Stepwise substitution of a minibinder against a DinB-like protein

The target was a DinB-like domain-containing protein from Bacillaceae.

Target sequence: METTGMQKQFELTRSKLQEILEDLSEAEADLQPEGFNNTIRWQLGHVLVSAESFLFDYPGSGSPLSELYGEFFRSGTSPKYWQRSAPSLNDIKSNYQSQEKRIKDLPEEFWREEVTGPLAKFGIKTKSELFHFLLSHEAMHLGQIQSLKKLVERHKTTNQY

Starting minibinder: MKTFEELSPEEQKEYIKDSIKFMKEQGVPEGDIDILLQFWVAMINMFGLMTLEEMVEKYKKNN

Here is the predicted structure of the unmutated complex.
Amino acid sequence: METTGMQKQFELTRSKLQEILEDLSEAEADLQPEGFNNTIRWQLGHVLVSAESFLFDYPGSGSPLSELYGEFFRSGTSPKYWQRSAPSLNDIKSNYQSQEKRIKDLPEEFWREEVTGPLAKFGIKTKSELFHFLLSHEAMHLGQIQSLKKLVERHKTTNQY
Amino acid sequence: MKTFEELSPEEQKEYIKDSIKFMKEQGVPEGDIDILLQFWVAMINMFGLMTLEEMVEKYKKNN
């Protein structure tokens, strides 16, 4: 019951993020409108690295996606300070598709597992509760990405001020 | 109430540095610091900034 509703919300949010990825150019992804401290590329990558860290690294060892994407998209990073080229939109899109499949393929038993690390002390007791937290996090970033996209599209159609 | 992403990149780095220092002072195992930090930053980005004292209280209360 709860897992079914969460899976539907996950699918809706990820579907919208992937629609945005389909329509986005590399240049648009890196525009940083006034009032934002990051970009659409950063936020798209941040959604990926956050879900990867919580579901596939925690508690445990790092994953290749978390290590590579963490350099660019972990909380506290910024496009302003990137030292080399960030992952392309095609790479990000591929990882969205792969990660979505891995999350959907997680067995029912995974969601009932208890969380035994430091997050349990903050009231996240099961993997299902952790997934619930991630859904809220992804929805918040979707809203920010949609706002950024509106600003980027407005910039293109008005030829700038 | 500001969220984490409303902080400048420089302010974000300082907040993270202070948070790591505080977690170490509170005895958080070195291997747990990164995931706790990522969770914490996500929390304050969704719900607004919280002081380090408030963070410690939540950690101890749930212990």

All structures and binding effects described here were predicted from computed models, and none was measured.

1. The first step combined N45V/Y59D. In the binder's second helix, N45 had only grazed target M140, H141 and Q144, while Y59, in the third helix, lay against target K121 and F122. The variant was predicted to bind worse and was discarded. No reliable bound arrangement emerged. Exchanging an aromatic ring for a short carboxylate may have removed useful packing, but the two substitutions could not be judged separately.

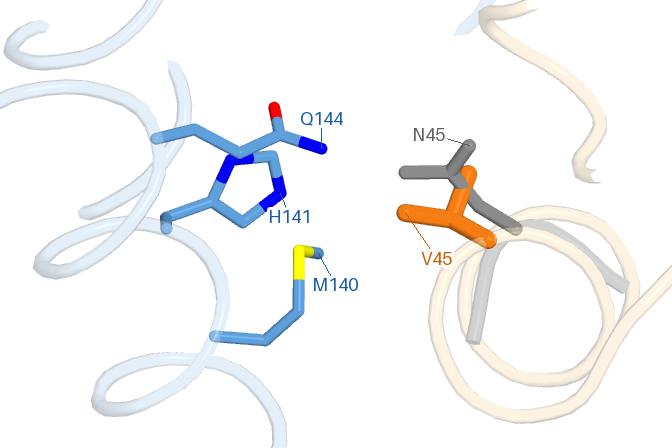
N45V beside target M140, H141 and Q144, with the old side chain in gray, the new one in orange and target residues in blue. The close-ups each come from a single predicted structure, whose polar contacts are dashed; the description keeps to bonds found in a majority of the models.

2. N63Q lengthened the binder's C-terminal residue, which had rested on target K121 and hydrogen-bonded to it. The predicted effect was neutral, so the parent sequence stayed. Glutamine barely reached K121; elsewhere, binder I35 gained contact with target L119, and binder F39 lost target F54. The terminal hydrogen bond appeared dispensable, as is common at an exposed chain end.

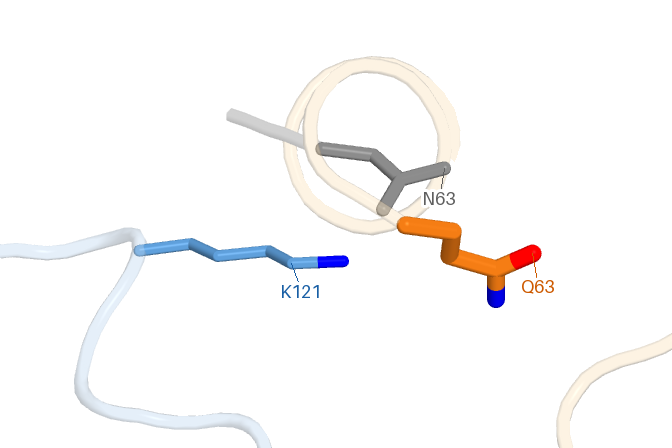
N63Q near target K121, with the old binder overlaid on the new pose.

3. Q38V altered a second-helix glutamine that packed against target R74 and hydrogen-bonded to the backbone of S75. This variant ranked lower and was dropped. The model could not place it on the target with confidence. Valine is shorter, has no side-chain amide and is less comfortable in a helix, any of which could have contributed.

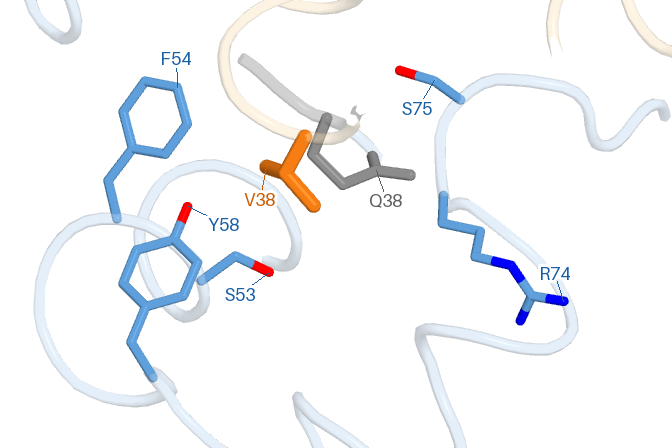
Q38V with target S53, F54, Y58, R74 and S75.

4. N63Y put an aromatic ring in place of the terminal asparagine that bonded to target K121. Predicted binding was essentially unchanged, and the substitution was not kept. Tyrosine found no lasting contact with the target, further suggesting that this position contributed little.

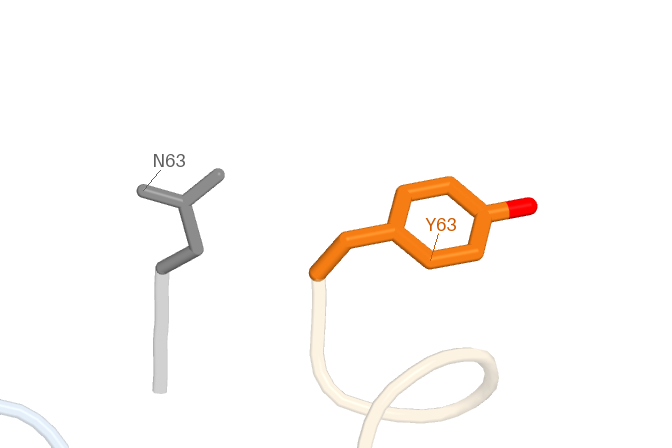
N63Y, with the old binder overlaid on the new pose and no target residue near enough to draw.

5. In the second helix, L36M replaced a leucine lying on target P118 and F122. The variant ranked level with the parent sequence, which was retained. Methionine covered the same residues, and binder A42 picked up a contact with target H137. This nonpolar patch seemed to accept a branched or an unbranched side chain equally well.

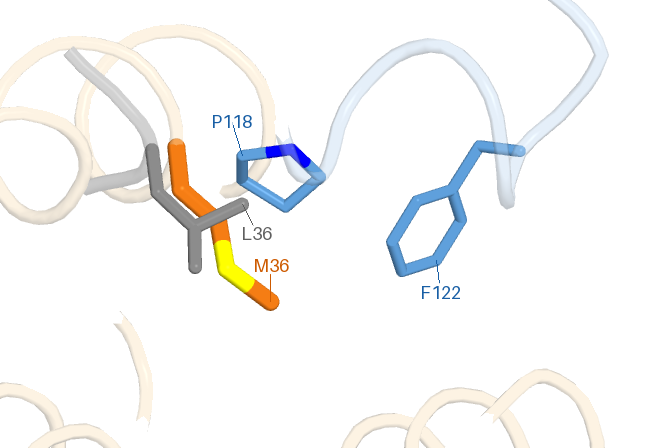
L36M against target P118 and F122.

6. E6Q removed a charge from the binder's N-terminal loop, where the glutamate had only brushed target N37. There was neither a predicted gain nor a loss, and the glutamate stayed. Q6 formed a hydrogen bond to N37 through its backbone, an interaction that requires no particular side chain.

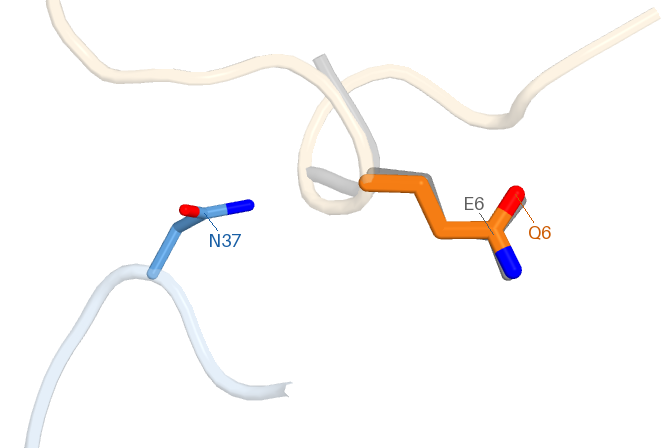
E6Q beside target N37.

7. Y59W enlarged the binder ring that rested on target K121 and F122. By the model, the variant was about as likely to bind as before, and it was set aside. Tryptophan preserved both contacts, although binder N62 no longer packed on K121. Either aromatic residue could apparently cover the phenylalanine and the aliphatic stem of the lysine.

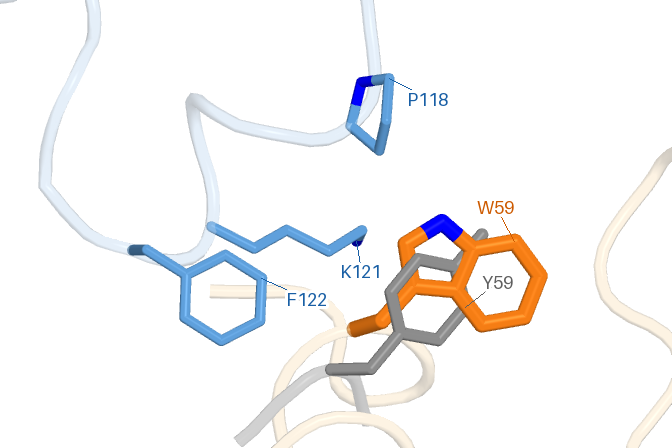
Y59W with target P118, K121 and F122.

8. I35D/V41L changed two positions in the second helix. I35 had packed on target F54, Y58 and P118, and V41 on target S75. The pair was predicted to be beneficial and became the parent sequence. D35 gave up F54 and P118 but stayed against Y58 and hydrogen-bonded to the backbone of target G60. L41 remained on S75, and the backbone of binder E6 bonded to target N37. The new polar anchor may have helped, as may leucine's greater helix propensity, but neither substitution was tested alone.

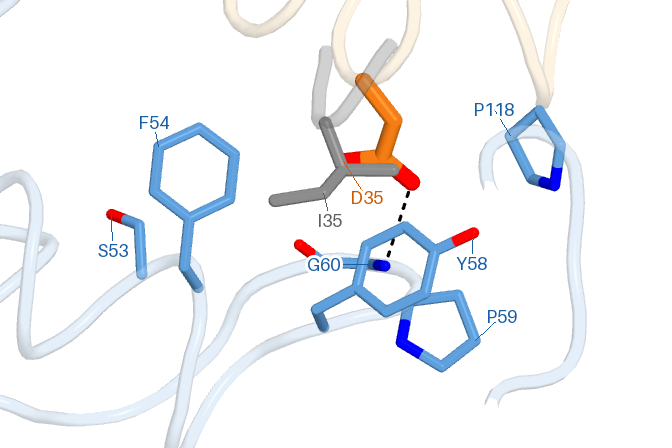
I35D among target S53, F54, Y58, P59, G60 and P118.

9. Y59K replaced the binder tyrosine, which by then packed on target P118 as well as K121 and F122. A large predicted loss followed, and the variant was rejected. Lysine held no stable contact with the target. Farther away, binder E5 lost its hydrogen bond to target N38, and binder P9 left target N37 and K80. Since tryptophan had been tolerated and the aspartate-containing variant had not, the site probably needed a broad, largely nonpolar surface. Repulsion from K121 may have added to the cost.

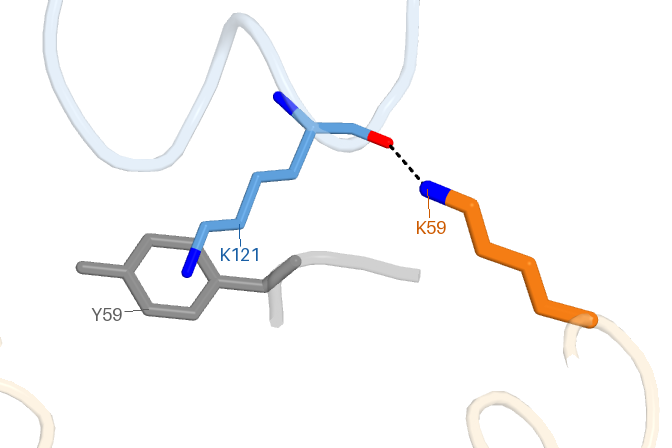
Y59K near target K121, with the old binder overlaid on the new pose.

10. D32S shortened and neutralized a second-helix aspartate that touched target P118. The variant was less likely to bind, by the model, so aspartate was retained. Serine still touched P118, but binder Y59 lost target K121, and binder P9 again lost target N37 and K80. A negative charge may have been useful near K121, although these contacts did not establish the cause.

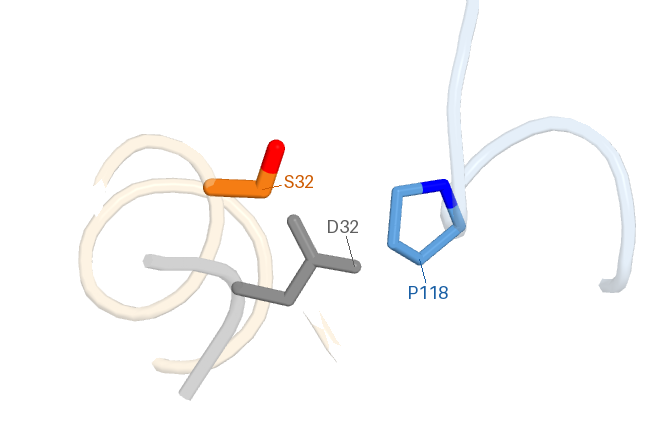
D32S beside target P118.

11. A42D introduced a carboxylate where a small second-helix alanine had sat against target F133. It was predicted to be deleterious and was not carried forward. The aspartate nevertheless hydrogen-bonded to target H46, S75 and H137 and packed on F133 and H137. Those bonds probably failed to repay the cost of stripping water from a charged group and confining it beside an aromatic ring.

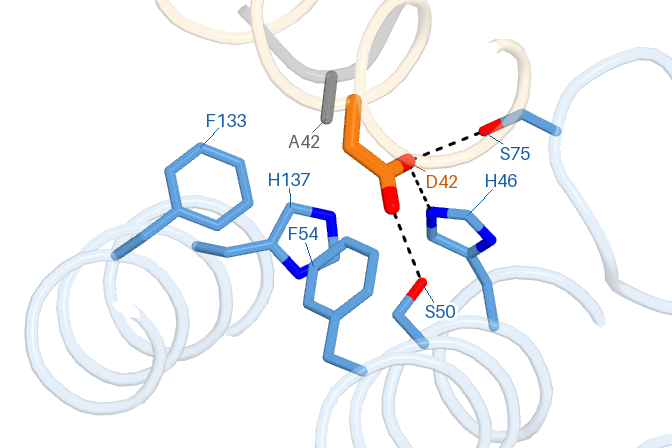
A42D among target H46, S50, F54, S75, F133 and H137.

12. W40Y exchanged aromatic residues at a second-helix position that had no persistent contact with the target. The variant ranked higher and was adopted as the parent sequence. Tyrosine made no such contact either, and the contacts lost elsewhere were the same as in step 10, which had gone the other way. The interface therefore offered no explanation, though the smaller ring may have suited the binder's own fold.

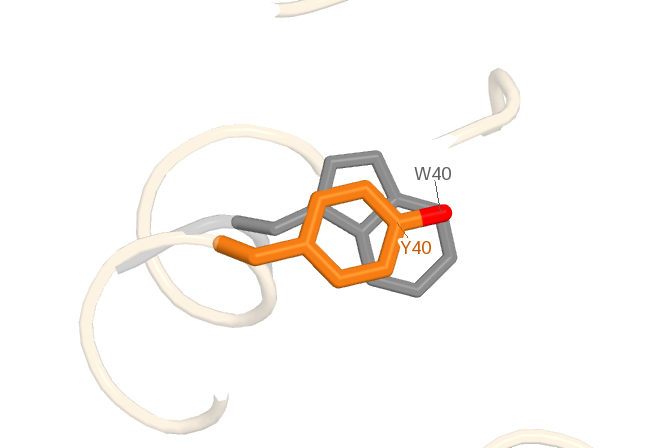
W40Y, with no target residue near enough to draw.

13. M46P placed a proline late in the second helix, where methionine had reached target F133, S136 and H137. The variant was predicted to bind far better and became the parent sequence. P46 packed on target M140. Binder E5 traded target N38 and W42 for a hydrogen bond to H141, binder P9 regained target K80, and binder D32 formed a salt bridge with target K121, while binder F39 lost target F122. Proline usually disrupts helices, but here it may have reshaped the end of the helix and let the binder settle differently. The scattered changes suggested an effect beyond the local contact.

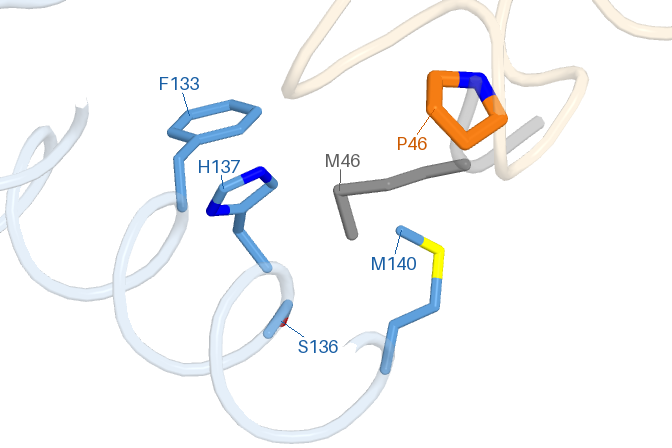
M46P with target F133, S136, H137 and M140.

14. I16L/M50L made two conservative exchanges. I16, in the first helix, had skimmed target S75 and G76, and M50, in the loop after the second helix, had packed on target F122. The pair was predicted to be neutral and was not adopted. L16 only brushed G76, L50 stayed on F122, and binder F39 recovered its own contact with F122. Similar nonpolar side chains appeared to serve about equally well.

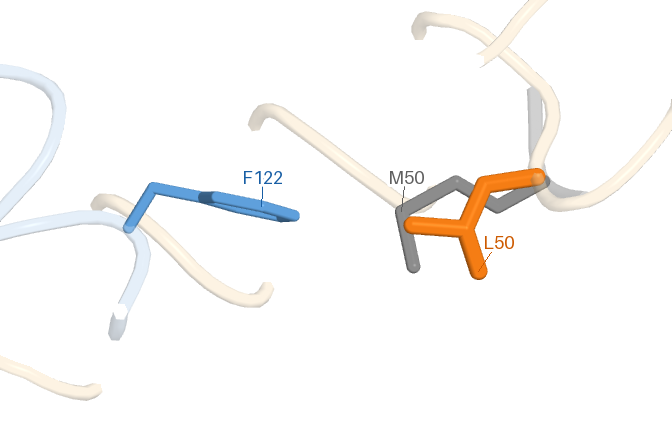
M50L against target F122.

15. E6D shortened the loop glutamate whose backbone bonded to target N37. The ranking did not move appreciably, and the parent sequence stood. Aspartate kept the bond, consistent with a position that worked through its main chain.

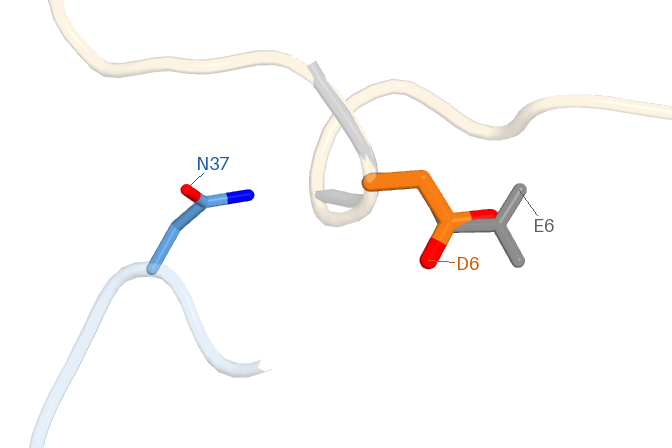
E6D beside target N37.

16. The next step paired F39S/N62D. From the second helix, F39 had nestled among target F54, L119, I124, L130 and F133. From the third, N62 had packed on target K121 and hydrogen-bonded to the backbone of K121 and F122. The variant was predicted to bind far worse and was abandoned. No dependable complex was obtained. Serine would leave the hydrophobic pocket largely empty, and aspartate cannot donate hydrogen bonds as an amide does. Both were plausible causes, and this step did not distinguish them.

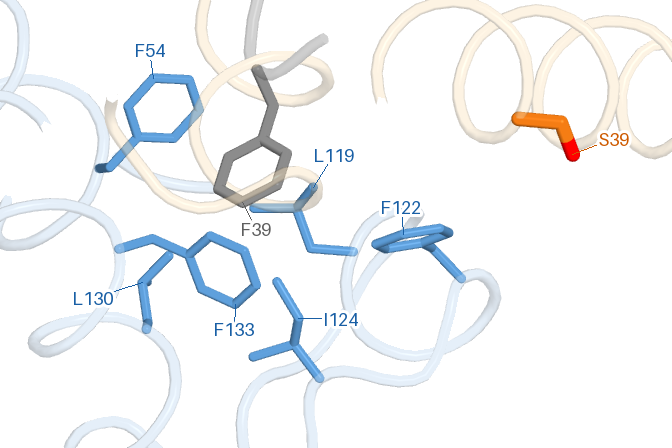
F39S with target F54, L119, F122, I124, L130 and F133, the variant overlaid on the earlier design's pose.

17. E5I made the N-terminal loop more hydrophobic at the glutamate that hydrogen-bonded to target H141. Predicted binding held steady, and the substitution was left out. Isoleucine only glanced off target N37, N38, W42, H141 and Q144, so the bond to H141 was probably not essential.

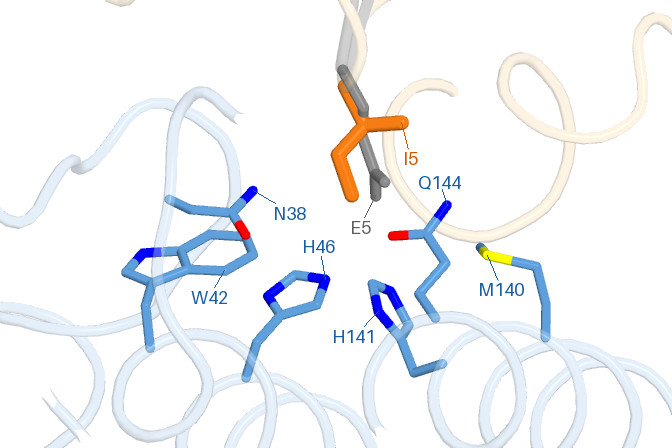
E5I near target N38, W42, H46, M140, H141 and Q144.

18. L41H put an imidazole in place of the binder leucine resting on target S75. The result was a predicted loss, and leucine was kept. Histidine scarcely touched S75, although binder D35 gained contact with target P118. Valine and leucine had both packed here, suggesting that an aliphatic group fitted better than a flat, polar ring.

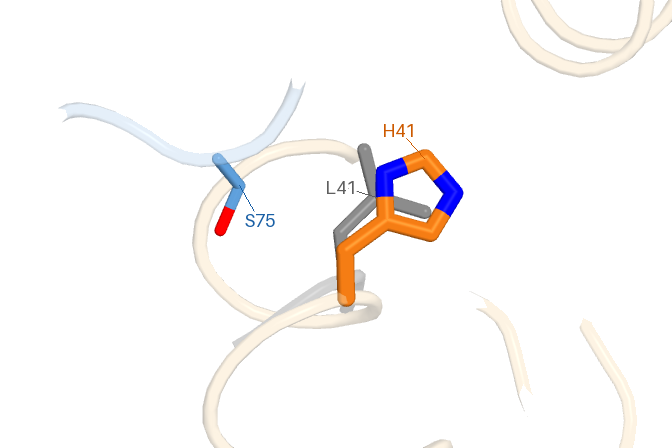
L41H beside target S75.

19. A42G/M50L removed the methyl group of binder A42, by then only lightly touching target H46, S75 and H137, and again replaced the methionine on target F122. The variant ranked alongside the parent sequence, which remained in place. G42 grazed S75 and H137, L50 packed on F122, and binder F39 regained F122, as in step 14. Set against the aspartate result, this suggested that position 42 did best with a small, uncharged residue.

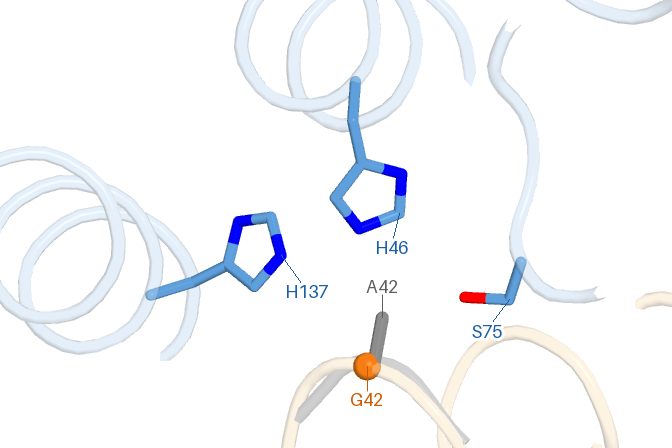
A42G near target H46, S75 and H137.

The best design overall came from step 13 and carried I35D/W40Y/V41L/M46P. It ranked far higher than the starting minibinder, and its interface was modelled with confidence.

Final sequence: MKTFEELSPEEQKEYIKDSIKFMKEQGVPEGDIDDLLQFYLAMINPFGLMTLEEMVEKYKKNN

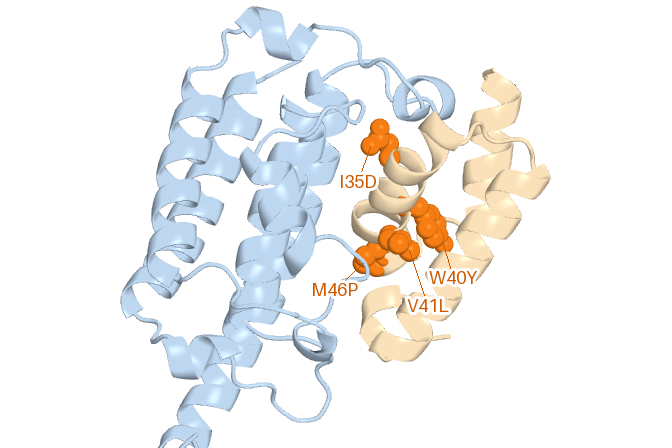
The final complex, with the target in pale blue, the binder in pale orange and side chains that differ from the start as orange spheres.

The predictions favored a binder whose second helix covered the target's hydrophobic surface. Binder F39 occupied the pocket of target F54, L119, I124, L130 and F133, supported by binder M43 and I44 on F133, while binder P46 and F47 lay on target M140. Proline at 46 gave the largest predicted gain. The target's P118–F122 stretch suited an aromatic residue at binder position 59 and leucine or methionine at 36 and 50.

Around this core, the models favored polar groups with defined partners: binder Q38 with the backbone of target S75, D32 with target K121 and, on the evidence of paired substitutions only, D35 and N62 with the target backbone. Binder D34 and E10 formed salt bridges with target R74 and K80 but were never varied. Binder position 41 suited an aliphatic side chain and position 42 a small, uncharged one. Tyrosine was preferred to tryptophan at 40, away from the interface, whereas 5, 6 and 63 tolerated the replacements tried.

The predictions argued against a charged residue at binder position 59, aspartate at 42, valine at 38, serine at 32, histidine at 41 and the combination F39S/N62D. Additional hydrogen bonds did not by themselves improve predicted binding, particularly when they brought a charge against the hydrophobic core.